# Substitutions in an antibody against a DUF7336 protein

A glutamate, set just after a proline and touched by both antibody chains, marks the binding site on the target, a bacterial DUF7336 domain-containing protein.

Target sequence: MTHVYVLQHVHAALNGEEDIKLIGVYVTEADAQAAVSRLSQQPGFREHPEGFHISRYELNKDHWTEGFIGWDEALDES

Starting antibody Fv: VH: DVQLQESGPSLVKPSQTLSLTCSVTGDSVSTNLWSWIRKFPGNRLEYMGYVFLPDLLYYNPSLKSRISITRDTSKNQYYLDLNSVTTEDTATYYCANGGLAYWGQGTLVTVSA VL: DIVLTQSPATLSVTPGNSVSLSCRASQSIRHYLHWYQQKSHESPRLLIKYALRRESGIPSRFRGRGRGTRFRLSINSVETEDFGMYFCQQSDKFPYTFGGGTKLEIK

Predicted starting complex, target first:
Amino acid sequence: MTHVYVLQHVHAALNGEEDIKLIGVYVTEADAQAAVSRLSQQPGFREHPEGFHISRYELNKDHWTEGFIGWDEALDES
Amino acid sequence: DVQLQESGPSLVKPSQTLSLTCSVTGDSVSTNLWSWIRKFPGNRLEYMGYVFLPDLLYYNPSLKSRISITRDTSKNQYYLDLNSVTTEDTATYYCANGGLAYWGQGTLVTVSA
Amino acid sequence: DIVLTQSPATLSVTPGNSVSLSCRASQSIRHYLHWYQQKSHESPRLLIKYALRRESGIPSRFRGRGRGTRFRLSINSVETEDFGMYFCQQSDKFPYTFGGGTKLEIK
């Protein structure tokens, strides 16, 4: 096994930021799709199926390869 | 990098079926929700519907039973069929992802005798 | 369907000045309001999602505000590349709906 499938759901938070839920990690794409079908019947998910994203990830690979900066340094004025 | 490209005829006769293809690269048709939108003359945009899974799809009630959105995961394409077209269906048709962040370049379809 | 009403229909502005575009929803759409720019012969370009959040690569002179039923897009110090059509779009309920657009043109 060299890959897994990660299911997330993205929706708007009250402050306009994105709220990202990790739903689960699955061996096959079909297993992740089955989870979408199950969850699409639930409140919130039912109204916003566009938030579902299934992503394929290689095992044993760094998927975040850069550093990060603090919120004060990231904030920009316009 | 997600890219979408519409293809299909630019001219369709009234009463025929308008059929378009969206080719997707940089993402999978099977892992996300995919949409069709059209823009009429006069800059009015209409959301037509989406497909994600065989049991998870949506059609705008304004199009009722005339619309069908399907997919072919082996080709990484999804499709629009619009039956019984009239001149009022003349528009630029776009495919887009579920969040409408990535759009195809659009294809003008004229319905004319 | 949720109706989005944009005003004004046309805005004439001299580059360097600032403008504000309005979008009003027929019912609360919370923060599920998005702003697009569309230039001639191009597809729509997402500028602001969820009322407030600038999309990656969008200049900081574009700012969104509002929630509920009243929303605005501000463009501070308009540049020549900003002229074109601007649409708002809601994603609170299907079908998604779009505003009628505001044309931003050179004065």

All structures and binding effects here are predictions, and experiments might show something different. Antibody residues are marked HC (heavy chain) or LC (light chain) and numbered sequentially along each chain; unmarked residues belong to the target. Each trial is compared with the working design, the best so far.

## Trial 1

LC Tyr32, in CDR-L1, rests against the target's Ala12 and His48. What happens when LC p.Tyr32Leu removes its ring?

Result: Predicted binding is essentially unchanged, and tyrosine stays. Leucine leans on His11 instead, which may offset the lost contacts.

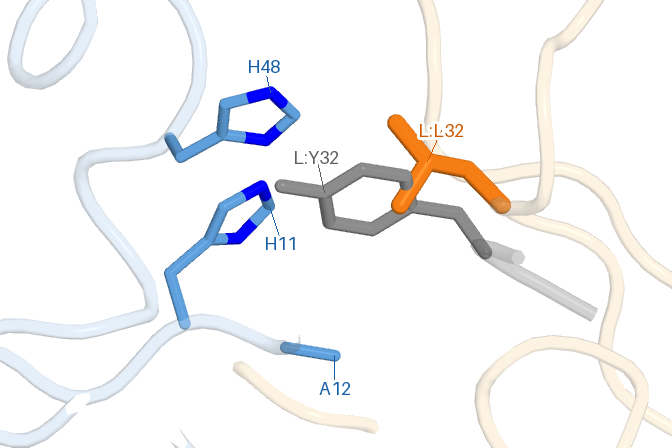
LC p.Tyr32Leu, with the old side chain gray, the new one orange, and target His11, Ala12 and His48 blue. In every panel, a dashed line is a polar contact in that particular model; the description keeps to bonds found in a majority of the models.

## Trial 2

HC Leu56, in CDR-H2, touches Ser40, while LC Tyr32 meets Ala12 and His48. How does HC p.Leu56Ile / LC p.Tyr32Ile fare?

Result: It ranks far lower and is dropped. No reliable pose emerges, so contacts cannot explain the fall. Isoleucine branches close to the backbone and might fit poorly in either loop.

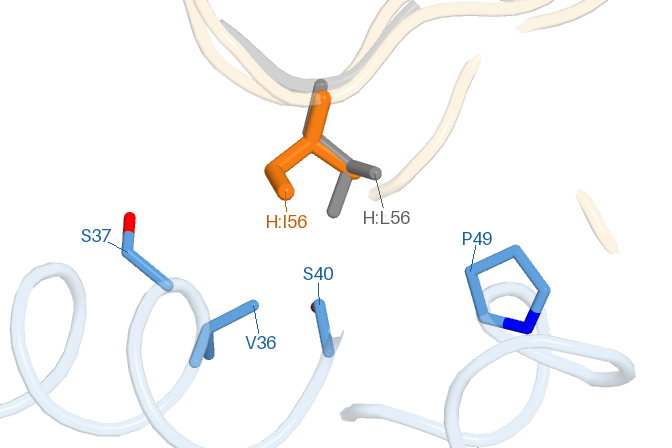
HC p.Leu56Ile with target Val36, Ser37, Ser40 and Pro49.

## Trial 3

LC Arg53, in CDR-L2, only grazes Gly16, Glu17 and Glu18. LC Phe94, in CDR-L3, lies against Pro49. What follows from LC p.Arg53Ile / LC p.Phe94Tyr?

Result: Predicted binding is improved, and both substitutions enter the working design. Isoleucine settles against Gly16 and Glu17. Tyrosine keeps a ring on Pro49 and adds a hydrogen bond to Glu50, whose carboxylate suits a hydroxyl donor. Either closer packing or the new bond could account for the gain.

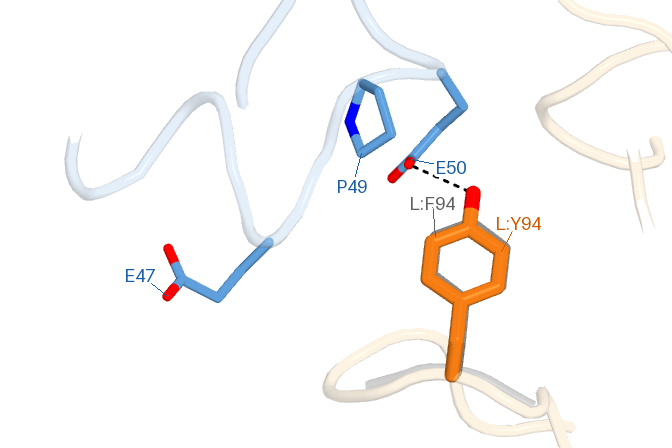
LC p.Phe94Tyr with target Glu47, Pro49 and Glu50.

## Trial 4

HC Thr31, in CDR-H1, contacts Glu29 and Ile54, with a backbone-to-backbone hydrogen bond to the latter. LC Tyr96, in CDR-L3, hydrogen-bonds to Glu50. What does HC p.Thr31Leu / LC p.Tyr96Arg do?

Result: The pair ranks higher and is carried forward. Leucine preserves threonine's contacts and also reaches Tyr5. Arginine forms a salt bridge with Glu50 and a hydrogen bond to the Glu47 backbone. Added nonpolar contact and charge pairing are both plausible causes, which this trial cannot separate.

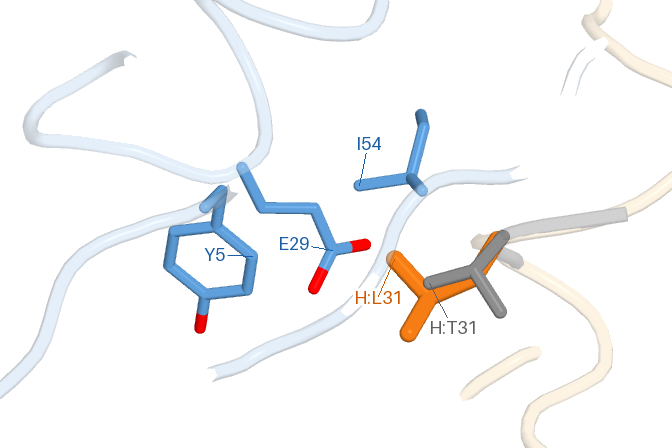
HC p.Thr31Leu with target Tyr5, Glu29 and Ile54.

## Trial 5

LC Tyr94 lies against Pro49 and hydrogen-bonds to Glu50. What happens with LC p.Tyr94Ser, which puts a hydroxyl on a shorter side chain?

Result: Predicted binding is reduced, so tyrosine stays. Serine makes no lasting target contact, and LC Arg96 loses its bond to Glu47. The ring probably matters both as a surface for proline and as a spacer that delivers the hydroxyl.

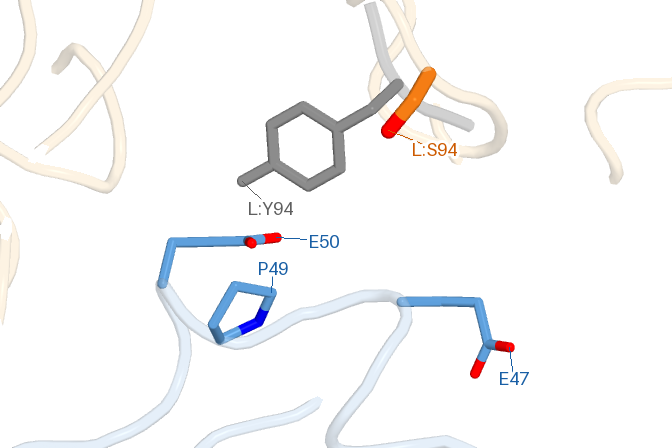
LC p.Tyr94Ser with target Glu47, Pro49 and Glu50.

## Trial 6

In CDR-H1, HC Leu31 touches Tyr5, Glu29 and Ile54, and HC Leu33 touches Pro49 and Glu50. Where does HC p.Leu31Ala / HC p.Leu33Ile rank?

Result: It ranks lower, and neither substitution is kept. Alanine retains the backbone bond to Ile54 but trades leucine's packing partners for His53. Isoleucine still meets Pro49 and Glu50, although LC Tyr94 loses its bond to Glu50. Either loss could contribute.

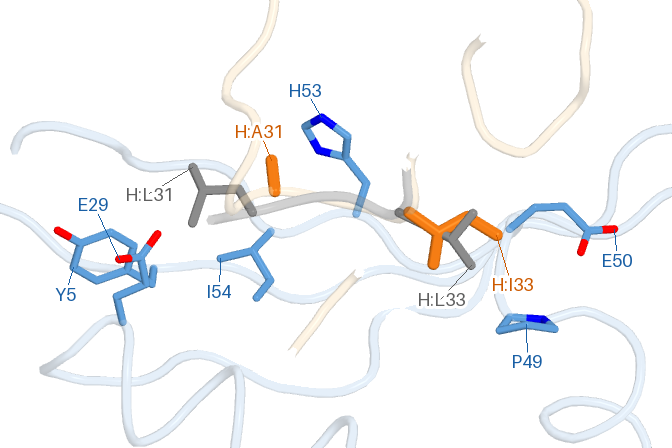
HC p.Leu31Ala / HC p.Leu33Ile with target Tyr5, Glu29, Pro49, Glu50, His53 and Ile54.

## Trial 7

HC Gly99, in CDR-H3, makes only glancing contact with Glu50. What is the effect of HC p.Gly99Leu?

Result: Predicted binding is improved, and leucine joins the working design. It reaches Val10 and Glu50, probably filling space that glycine leaves empty. CDR-H1 contacts shift too: HC Asp27 gains a hydrogen bond to His53 and HC Asn32 to the Ile54 backbone, while HC Ser30 loses its bond to Glu29 and HC Leu31 its bond to Ile54.

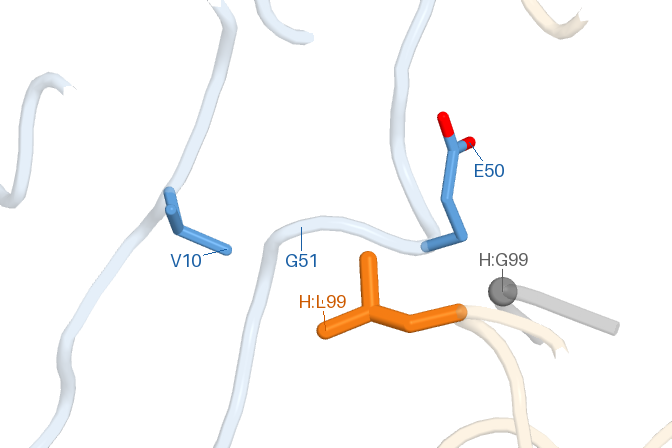
HC p.Gly99Leu with target Val10, Glu50 and Gly51.

## Trial 8

HC Asn32, in CDR-H1, hydrogen-bonds to His53 and the Ile54 backbone, while HC Leu99 touches Val10 and Glu50. How does HC p.Asn32Val / HC p.Leu99Val compare?

Result: This variant ranks lower and is set aside. HC Val32 touches His53, but its side chain cannot form hydrogen bonds, and the shorter HC Val99 reaches only Glu50. Lost polar bonds, lost reach or both may be responsible.

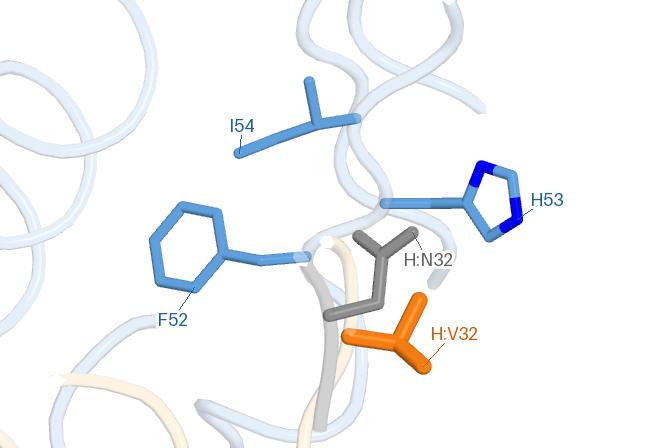
HC p.Asn32Val with target Phe52, His53 and Ile54.

## Trial 9

HC Gly98, in CDR-H3, just brushes Glu50. What comes of HC p.Gly98Asn?

Result: The design ranks higher, and asparagine is kept. It sits against Glu50 and hydrogen-bonds to the backbone of target Glu50 and Phe52. An amide can both donate and accept hydrogen bonds, which likely suits this accessible stretch of backbone.

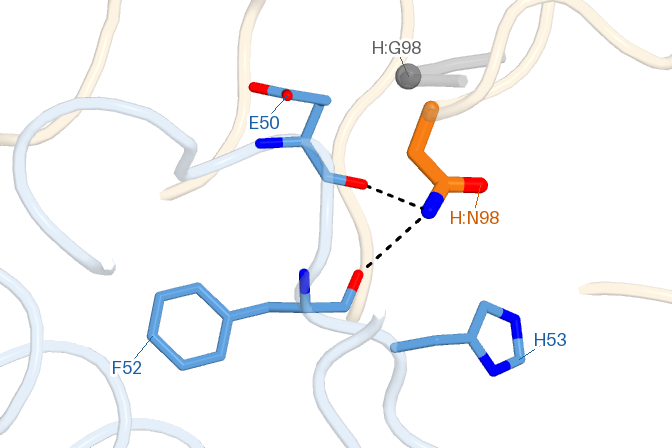
HC p.Gly98Asn with target Glu50, Phe52 and His53.

## Trial 10

HC Ser30, in CDR-H1, hydrogen-bonds through its backbone to Gln33, and HC Leu56 touches Ser40. What does HC p.Ser30Gly / HC p.Leu56Met do?

Result: Predicted binding is about the same, so the working design stands. Glycine preserves the backbone bond, which needs no side chain. Methionine contacts Val36 in place of Ser40, possibly an even exchange.

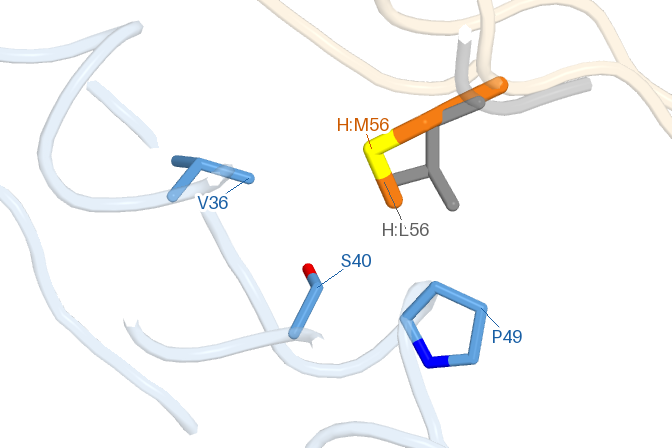
HC p.Leu56Met with target Val36, Ser40 and Pro49.

## Trial 11

HC Asn32 bonds to His53 and the Ile54 backbone, and LC Tyr32 rests on Ala12 and His48. What follows from HC p.Asn32Ile / LC p.Tyr32Thr?

Result: Predicted binding is reduced, and the pair is discarded. Isoleucine touches His53 without asparagine's hydrogen bonds, while threonine merely skims His11. Together with trial 8, this suggests that HC position 32 prefers a polar side chain, though neither trial isolates it.

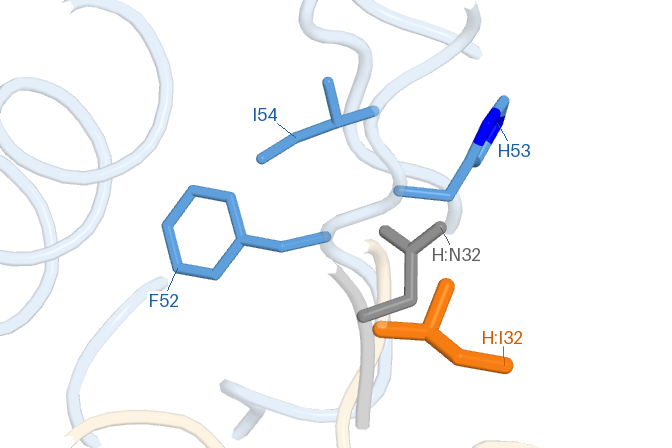
HC p.Asn32Ile with target Phe52, His53 and Ile54.

## Trial 12

In the working design, HC Leu99 lies against Glu50. How does HC p.Leu99Thr fare?

Result: Threonine ranks lower, so leucine remains. The shorter, more polar side chain scarcely reaches Glu50. This agrees with the glycine and valine variants and suggests that the position rewards a longer nonpolar side chain.

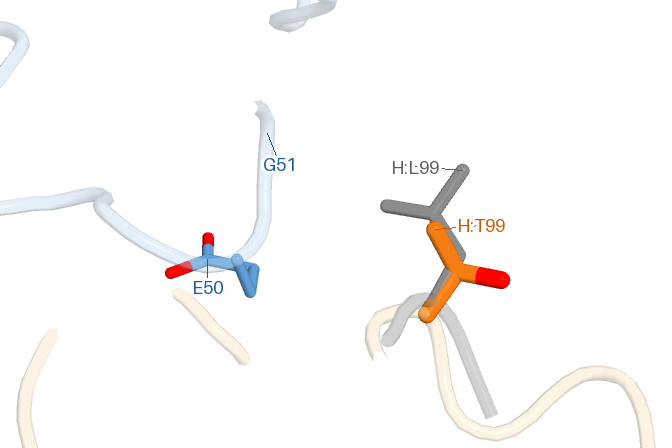
HC p.Leu99Thr with target Glu50 and Gly51.

## Trial 13

LC Arg30, in CDR-L1, hydrogen-bonds to His48. What happens with LC p.Arg30Thr?

Result: Predicted binding is roughly unchanged, and arginine is retained. Threonine has no persistent target contact, so the original bond apparently adds little, perhaps because holding a flexible arginine still has a cost.

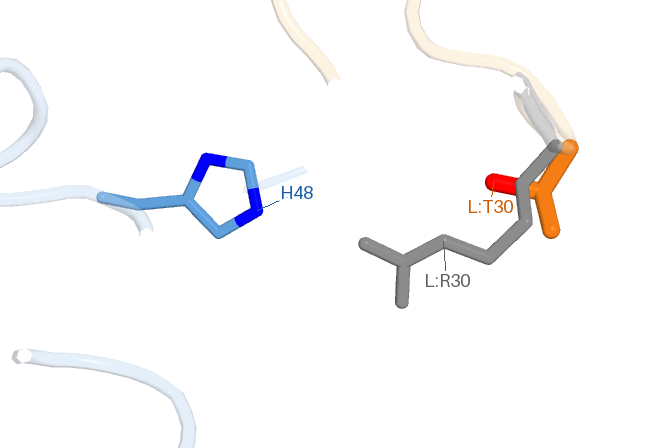
LC p.Arg30Thr with target His48.

## Trial 14

LC Tyr50, in CDR-L2, lies across the strand residues His11, Ala12 and Glu18. Where does LC p.Tyr50Leu rank?

Result: It ranks lower and is not adopted. Leucine keeps Ala12 and Glu18 but loses His11. A broad, flat ring probably covers this surface better.

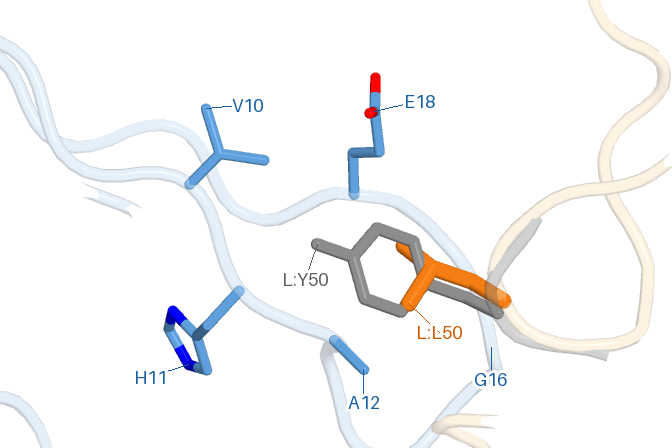
LC p.Tyr50Leu with target Val10, His11, Ala12, Gly16 and Glu18.

## Trial 15

HC Asn98 bonds to the target backbone at Glu50 and Phe52, and the framework residue LC Lys49 forms a salt bridge with Glu18. What is the effect of HC p.Asn98Val / LC p.Lys49Tyr?

Result: Predicted binding is greatly reduced, and the working design stands. Valine touches Glu50 but loses the backbone bonds. Tyrosine hydrogen-bonds to Glu18 but offers no opposite charge. Both losses may matter, in unknown proportions.

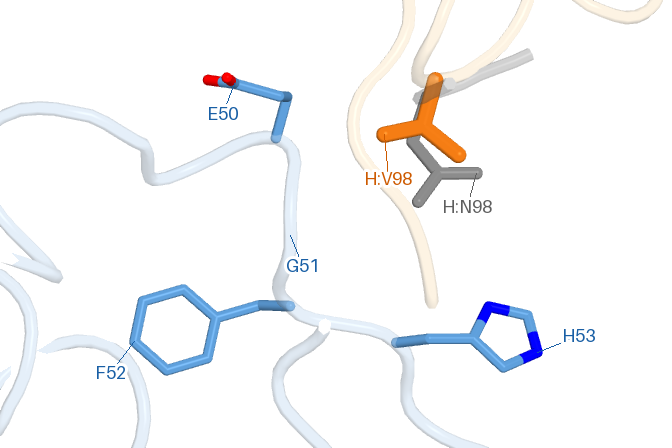
HC p.Asn98Val with target Glu50, Gly51, Phe52 and His53.

## What this target wants from a binder

The best design is the one from trial 9, which ranks far higher than the start and has a confidently predicted interface. It carries HC p.Thr31Leu / HC p.Gly98Asn / HC p.Gly99Leu / LC p.Arg53Ile / LC p.Phe94Tyr / LC p.Tyr96Arg.

Final sequence: VH: DVQLQESGPSLVKPSQTLSLTCSVTGDSVSLNLWSWIRKFPGNRLEYMGYVFLPDLLYYNPSLKSRISITRDTSKNQYYLDLNSVTTEDTATYYCANNLLAYWGQGTLVTVSA VL: DIVLTQSPATLSVTPGNSVSLSCRASQSIRHYLHWYQQKSHESPRLLIKYALIRESGIPSRFRGRGRGTRFRLSINSVETEDFGMYFCQQSDKYPRTFGGGTKLEIK

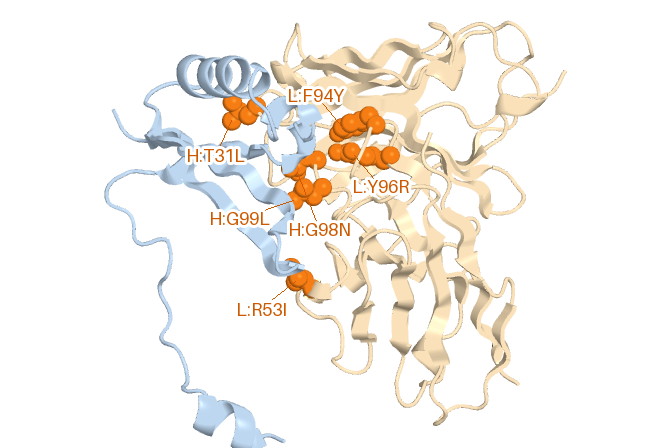
The final complex, with the target pale blue, the antibody pale orange, and side chains that differ from the start as orange spheres.

The predictions favor surrounding target Pro49 and Glu50 with complementary side chains. Single substitutions support tyrosine at LC 94, a backbone-bonding amide at HC 98 and a leucine-sized nonpolar group at HC 99. They also support an aromatic ring at LC 50, over His11, Ala12 and Glu18.

Paired substitutions point less certainly to positive charges at LC 96 and LC 49, facing Glu50 and Glu18 respectively. Similar evidence favors leucine at HC 31 near Tyr5, asparagine at HC 32 beside His53 and Ile54, and isoleucine at LC 53 near Glu17.

The predictions disfavor shortening the side chains at LC 94 and HC 99 and, more tentatively, replacing the hydrogen-bonding asparagines with nonpolar residues. Isoleucine at HC 56 and LC 32 together is strongly disfavored. Position 30 of either chain appears more forgiving.